Mutating a minibinder against an archaeal Toprim domain-containing protein

The binder covers a mostly helical surface near the target's N-terminus, where leucine and alanine side chains lie among charged residues and exposed loop backbone. All structures and outcomes here are computed, so every effect on binding is a prediction rather than a measurement.

Target sequence: MELETVEEWALSLAASKLPVIVEGKRDVSSLKELGVEHVFCLNKEPLYKVIETMASHSKKVVLLTDFDKEGKKLYGVLSSGLSRHGVVVDRFYREWLQKNTEASTIEGLKAT

Starting binder, 79 residues: QQQQQQQQGLSEEEQENRAEIERLSPEFDRQLEVFEEHGDKGAAMAEQFKEHRAKIGQNVAALRLLLRVLRAAVRRALQ

Here is the predicted structure of the unmutated complex.
């Protein structure tokens, strides 16, 4: 099924069962309302600890940090660290949102 | 008095979720049947919806979303 709407995107993500990392608690709430089950907030922990924790539990993750400058920087750090620990970072879901929406945050997806 | 098996150690939230799944599942089945009847493409896409339904299991939020997506697909197929 080719994704054309945020609802189709969310359904695909929920069905994938992939763990998802987001920046804030409101982002967690937004995704859970869309049916995504395994959503984790960064919680201001050192990023290396988040990376090691995810690596111990998962082989593949989705990173949905904010799409602003700081969120893109966090994405780079997390993506590199997870990859060094053998965790595949899915790029499809993040890149789809960047291409197909103007939302700056995951919470902002509910406005549509 | 007809309520002899609804309370099997589940929390109130869990009971509400199971009731909602029971209510929504027949509607999913009805919409899927309509979708399957619309050509060869309908049958292929129906398999994708069945796969999603199986993966989401008891997730009420995902089931509501699945049904909204399916209903939209059915509407497009009938145009």
């Amino acid at each position: 099924m080719e994704l054309e709407t945020v609802e189709e995107w969310a359904l695909s993500l929920a069905a994938s069962k992939l763990p998802v990392i987001v920046e804030g608690k409101r982002d967690v709430s937004s995704l859970k309302e869309l049916g995504v089950e395994h959503v984790f907030c960064l919680n201001k922990e050192p990023l290396y600890k988040v990376i090691e924790t995810m690596a111990s539990h998962s082989k593949k993750v989705v990173l949905l940090t904010d799409f602003d400058k700081e969120g893109k920087k966090l994405y780079g750090v997390l993506s590199s660290g997870l990859s060094r620990h053998g965790v595949v970072v899915d790029r499809f879901y993040r890149e789809w949102l960047q291409k197909n929406t103007e939302a700056s945050t995951i919470e902002g997806l509910k406005a549509t | 008095q007809q309520q002899q098996q609804q309370q099997q150690g589940l929390s109130e939230e869990e009971q509400e979720n199971r009731a909602e799944i029971e209510r929504l599942s027949p509607e999913f089945d009805r919409q899927l049947e309509v979708f399957e009847e619309h050509g060869d493409k309908g049958a292929a896409m129906a398999e994708q919806f069945k796969e999603h339904r199986a993966k989401i299991g008891q997730n009420v939020a995902a089931l509501r979303l699945l049904l909204r997506v399916l209903r939209a697909a059915v509407r497009r197929a009938l145009q």

The starting binder meets the target with its third and fourth helices and the loop between them. Binder His52, Leu65, Leu66 and Val69 surround target Leu11, while binder Gln48, Lys55 and Asn59 hydrogen-bond with target Met1, Lys17 and Gly35, respectively. Each variant is made from, and compared with, the best design so far, called the template.

1. In which direction does p.His52Phe + p.Ile56Tyr shift predicted affinity for the target? Result: Downward; predicted affinity drops sharply. In the template's third helix, His52 rests against target Leu11 and Ala15, and Ile56 grazes target Ala15 and Lys17. The variant cannot be placed reliably on the target. The new rings may crowd the area around Ala15, but neither mutation can be blamed individually.

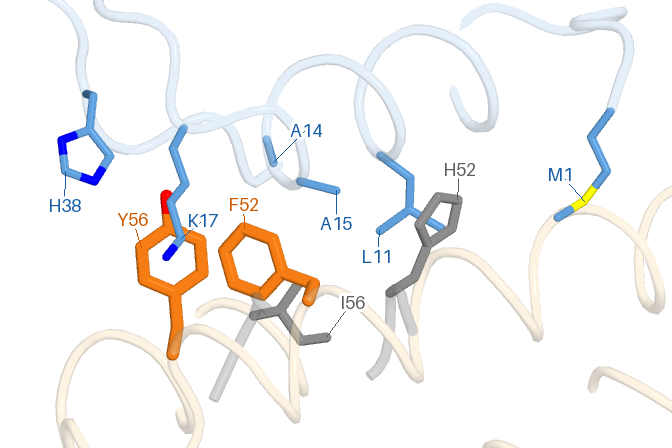
Close-up of p.His52Phe + p.Ile56Tyr with target Leu11, Ala15 and Lys17, showing old side chains in gray, new ones in orange and target residues in blue. The close-ups each come from a single predicted structure, whose polar contacts are dashed; the text goes by what most predictions agree on, which may be fewer bonds.

2. Does p.Phe49Glu + p.Ile56Ala favour or disfavour binding? Result: It strongly disfavours predicted binding. Binder Phe49 has no lasting target contact and Ile56 only a marginal one, yet the variant has no dependable bound arrangement. Those contacts do not explain the loss; removing hydrophobic bulk may unsettle the third helix.

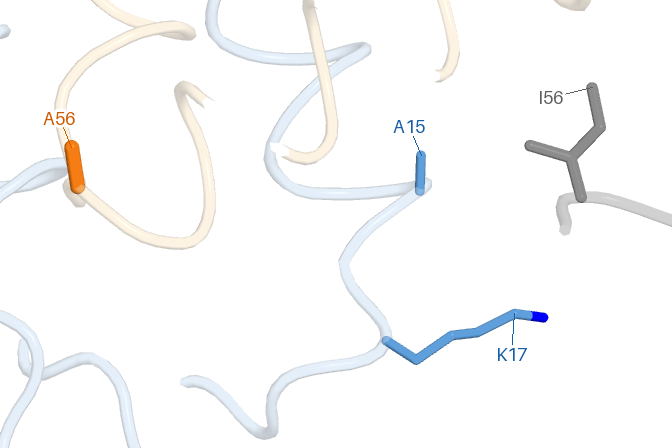
Close-up of p.Ile56Ala with target Ala15 and Lys17, the variant laid onto the earlier design's pose.

3. In what direction, if any, would p.His52Ile move binding? Result: Upward; predicted binding improves. Binder His52 lies against target Leu11 and Ala15, whereas Ile52 lies against Leu11 and Met1. A branched hydrocarbon probably suits these nonpolar neighbours better than a polar imidazole ring does. This variant becomes the template.

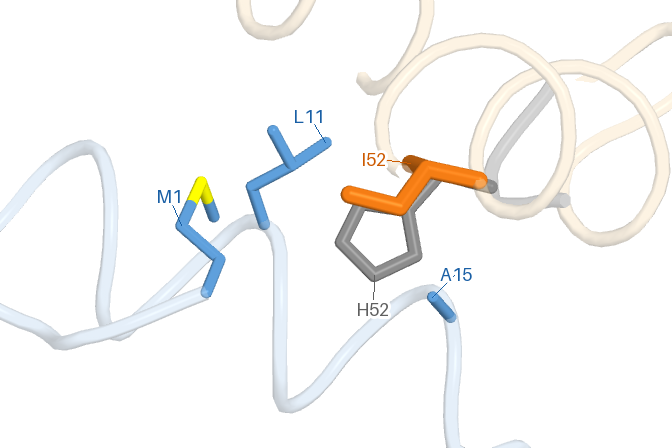
Close-up of p.His52Ile with target Met1, Leu11 and Ala15.

4. Would the p.Phe49Tyr + p.Lys55Arg variant be expected to bind less well than the template? Result: No; better binding is predicted. Binder Phe49 touches target Met1 in this template, a contact Tyr49 does not maintain. Arg55, also in the third helix, keeps the lysine's contact with target Ala15 and its backbone hydrogen bond with Lys17, and adds a hydrogen bond to the Ala15 backbone. Arginine's guanidinium group is well suited to exposed carbonyls, although neither mutation is tested alone. Both are carried into the new template.

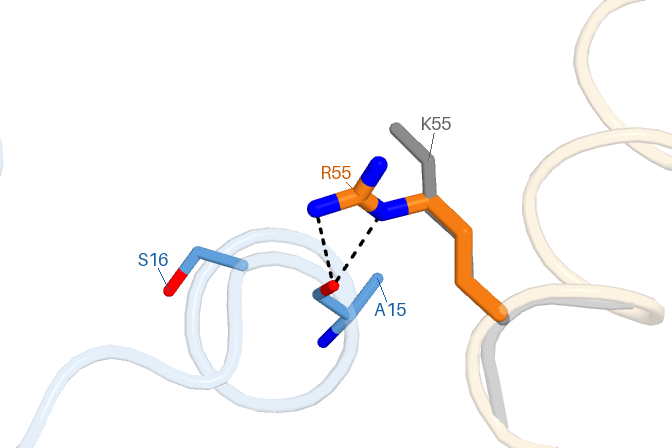
Close-up of p.Lys55Arg with target Ala15 and Ser16.

5. Does p.Met45Lys + p.Ala61Gln reduce binding? Result: No, predicted binding holds. Binder Met45 has no persistent contact, while Lys45 forms a salt bridge with target Glu8 and a hydrogen bond to the Glu2 backbone. Gln61, in the fourth helix, only skims the target around Glu33, as alanine does. Other contacts shift, and the salt bridge between binder Arg68 and target Glu7 disappears, so gains and losses may cancel. The template is retained.

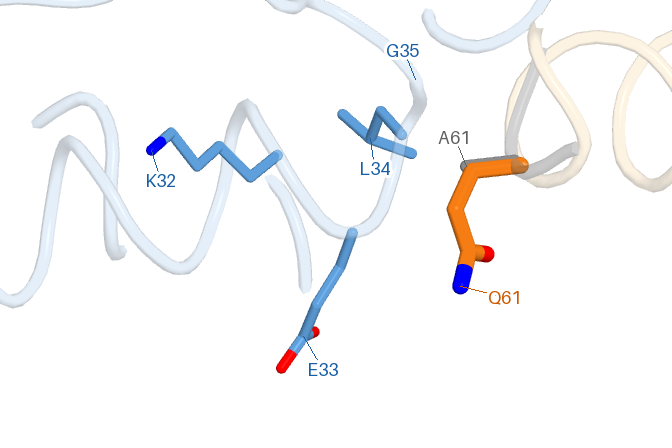
Close-up of p.Ala61Gln with target Lys32, Glu33, Leu34 and Gly35.

6. Which way does p.Arg55Gly shift predicted affinity? Result: Downward; affinity is expected to drop a long way. Binder Gly55 loses arginine's packing and hydrogen bonds, and merely brushes target Ala14, Ala15 and Lys17. Binder Leu65 also loses touch with target Ala10, and Val69 with Glu7. The long side chain appears to anchor this edge of the interface, and glycine may additionally loosen the helix.

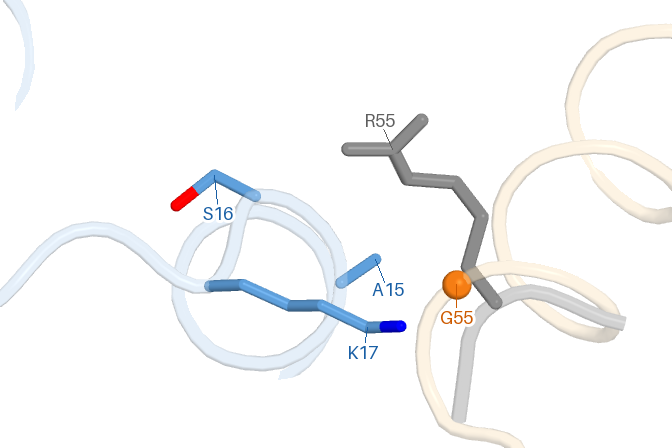
Close-up of p.Arg55Gly with target Ala15, Ser16 and Lys17.

7. Does p.Ala61Gln on its own favour or disfavour binding? Result: It does neither in the prediction. Both side chains only skim target Lys32 through Gly35, suggesting a peripheral position with room to spare. The hydrogen bond from binder Arg55 to target Ala15 is absent here, so that bond may not be essential. The template stays.

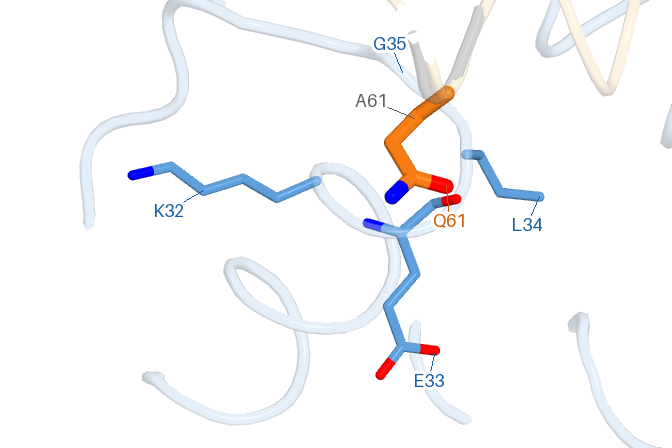
Close-up of p.Ala61Gln with target Lys32, Glu33, Leu34 and Gly35.

8. In what direction, if any, would p.Gln8Glu move binding? Result: No direction; predicted binding stays about level. Binder position 8 is in the first helix, and neither residue holds a target contact. The added charge is probably too remote to matter, and it is not kept.

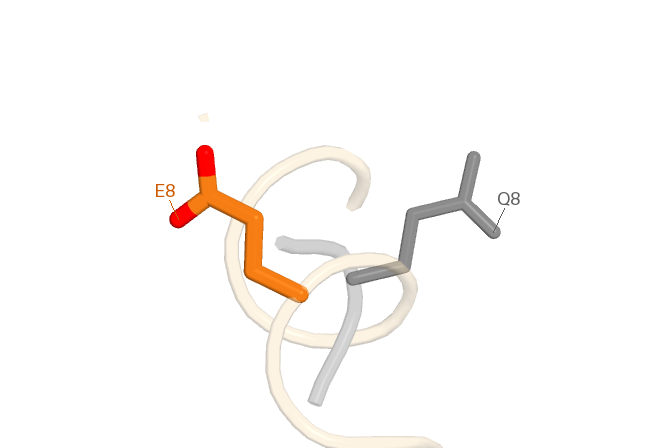
Close-up of p.Gln8Glu, the old binder laid onto the new pose, with no target residue near enough to draw.

9. Would the p.Val69Tyr variant be expected to bind less well than the template? Result: Yes, much weaker binding is predicted. Binder Val69, in the fourth helix, nestles against target Glu7, Glu8 and Leu11. With tyrosine, the modelled placement becomes unreliable. A space that fits valine is probably too shallow for a phenolic ring.

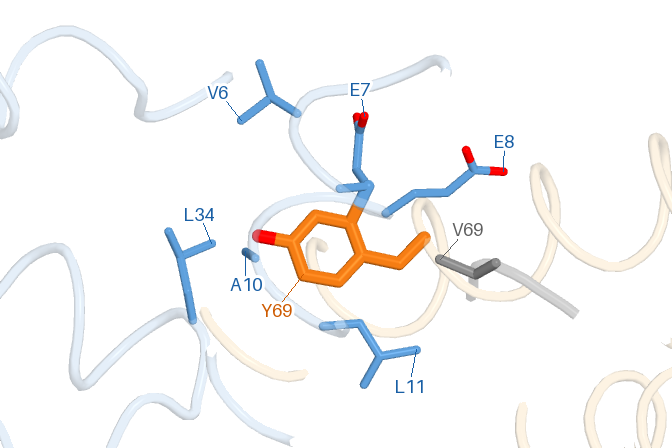
Close-up of p.Val69Tyr with target Glu7, Glu8, Leu11 and their neighbours.

10. Does p.Ala61Gln + p.Leu65Ile reduce binding? Result: No, predicted binding is about the same. Binder Gln61 now lies against target Glu33 and Gly35 and hydrogen-bonds to the Glu33 backbone. Ile65 keeps leucine's contacts with target Glu7 and Leu11 but trades Ala10 for Leu34, while binder Ile52 loses Leu11. This looks like an even exchange, and the template stands.

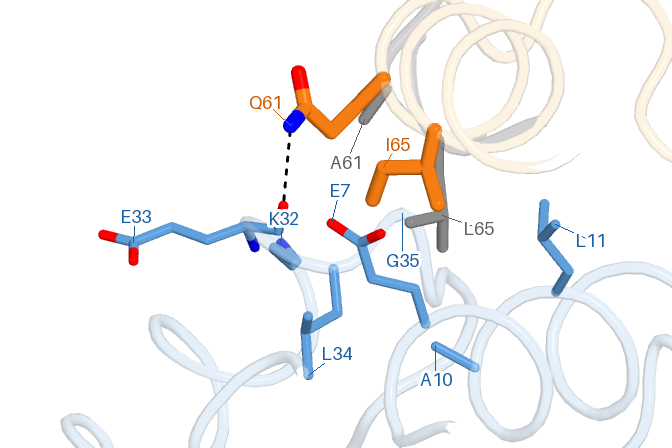
Close-up of p.Ala61Gln + p.Leu65Ile with target Glu7, Ala10, Leu11 and Lys32 through Gly35.

11. In which direction does p.Ile52Trp + p.Leu65Ile shift predicted affinity? Result: Neither direction; computed affinity is little changed. Binder Ile52 touches target Met1, Leu11 and Ala15 in the current template, and Trp52 extends that footprint to Leu3, Glu8 and Ser12. Ile65 gains target Leu34 but gives up Ala10 and Leu11, perhaps offsetting the broader coverage. Position 52 evidently can hold a large ring in this combination, but neither mutation is carried forward.

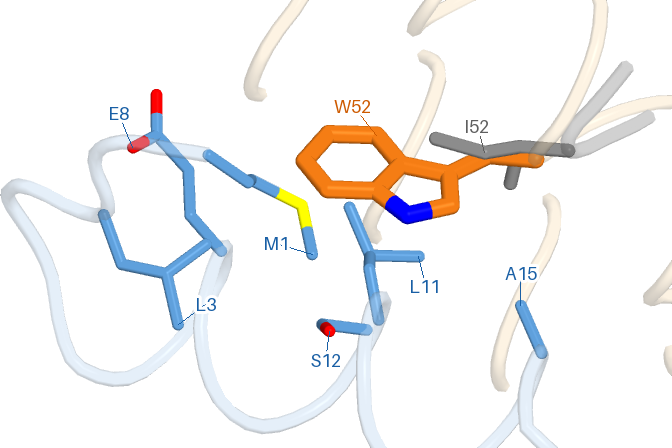
Close-up of p.Ile52Trp with target Met1, Leu3, Glu8, Leu11, Ser12 and Ala15.

12. Does p.Gly42Pro favour or disfavour binding? Result: It heavily disfavours predicted binding. Neither residue at binder position 42 makes a lasting target contact, so contacts offer no explanation. Proline restricts the backbone and lacks an amide hydrogen, and it may distort the third helix, which carries Ile52 and Arg55.

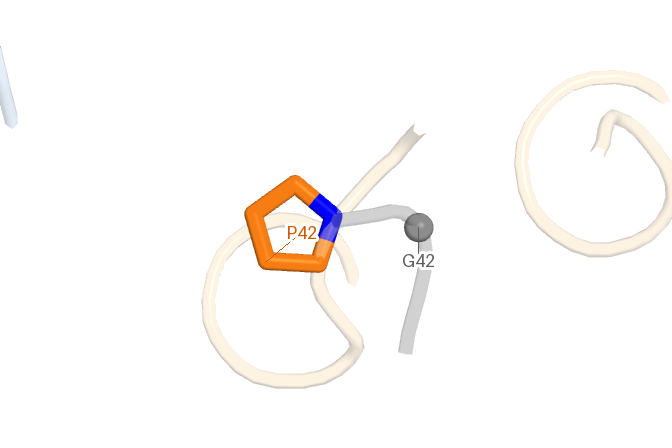
Close-up of p.Gly42Pro, the old binder laid onto the new pose, with no target residue near enough to draw.

13. In what direction, if any, would p.Val69Tyr + p.Val74Ile move binding? Result: Downward, by a large predicted margin. Binder Val69 fits against target Glu7, Glu8 and Leu11, whereas Val74, further along the helix, has no regular contact. No convincing complex emerges. Tyr69 is the likely cause, since it has a similar effect alone.

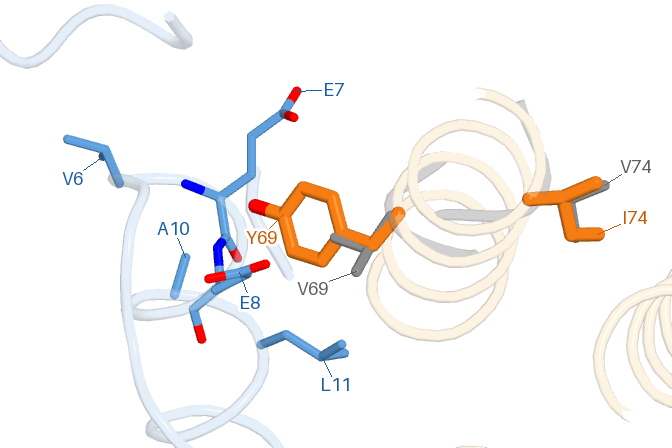
Close-up of p.Val69Tyr + p.Val74Ile with target Glu7, Glu8 and Leu11, the variant laid onto the earlier design's pose.

14. Would the p.Ile56Glu + p.Arg68Ser variant be expected to bind less well than the template? Result: Yes, far weaker binding is predicted. Binder Ile56 now rests against target Ala15, and Arg68 forms a salt bridge with target Glu7; the variant's placement is uncertain. Glutamate puts a charge at a nonpolar contact, and serine cannot replace the ion pair. Either could contribute, though variant 5 loses that bridge, while gaining another, without a net cost.

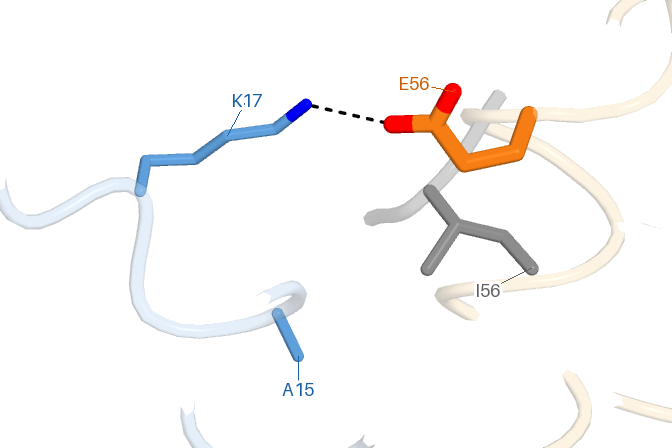
Close-up of p.Ile56Glu with target Ala15 and Lys17.

15. Does p.Ala61Gln + p.Val69Tyr reduce binding? Result: Yes, it greatly reduces predicted binding. Binder Ala61 lies at the rim near target Glu33, and Val69 sits snugly by target Leu11. The variant has no trustworthy bound position. Because Gln61 alone is neutral and Tyr69 alone is damaging, crowding at position 69 is again the likely reason.

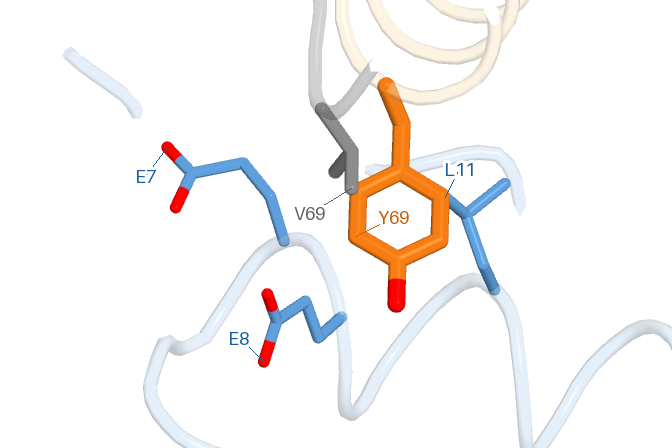
Close-up of p.Val69Tyr with target Glu7, Glu8 and Leu11.

16. Which way does p.Arg55His + p.Ala62Glu shift predicted affinity? Result: Downward; predicted affinity falls steeply. Binder Arg55 engages target Ala15 and Lys17, while Ala62, in the fourth helix, lightly touches target Leu11, Ala14, Leu34 and Gly35. The variant cannot be positioned with any assurance. Histidine lacks arginine's reach, and glutamate may push a charge into a nonpolar hollow, but these effects cannot be separated.

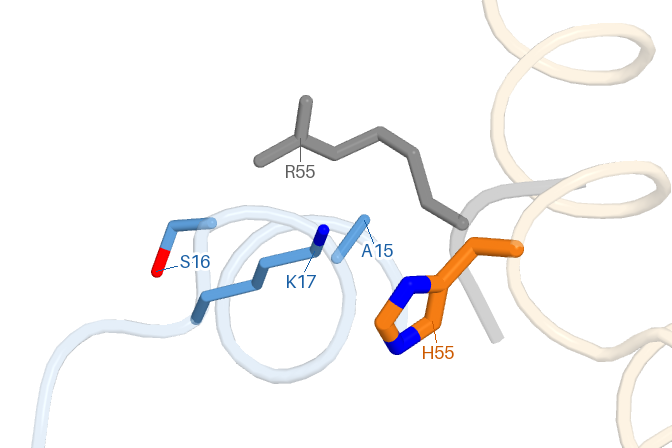
Close-up of p.Arg55His with target Ala15, Ser16 and Lys17.

The best design overall is variant 4, which carries p.Phe49Tyr + p.His52Ile + p.Lys55Arg. It is predicted to bind far better than the starting binder, with a confidently modelled interface.

Final sequence: QQQQQQQQGLSEEEQENRAEIERLSPEFDRQLEVFEEHGDKGAAMAEQYKEIRARIGQNVAALRLLLRVLRAAVRRALQ

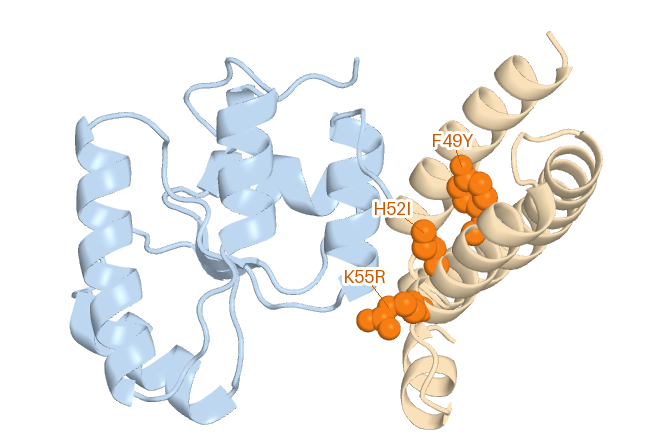
The whole final complex, with the target in pale blue, the binder in pale orange and side chains that differ from the start as orange spheres.

For this target, the predictions favour a hydrophobic cluster around its Leu11, supplied by binder Ile52, Leu65, Leu66 and Val69, with Ile56 beside target Ala15. Position 52 does better with isoleucine than histidine, and position 69 appears to need a compact side chain. At the edges, the favoured design has a long, basic residue at 55 facing the backbone of target Ala15 and Lys17, Asn59 hydrogen-bonding to target Gly35, and Arg68 paired with target Glu7. The changes tried at binder positions 8, 45 and 61 bring no predicted gain, even where they add contacts. The clearest things to avoid are tyrosine at 69, glycine at 55 and proline at 42. Replacing Ile56 or putting glutamate at 62 also looks risky, although those mutations are seen only in combination with others.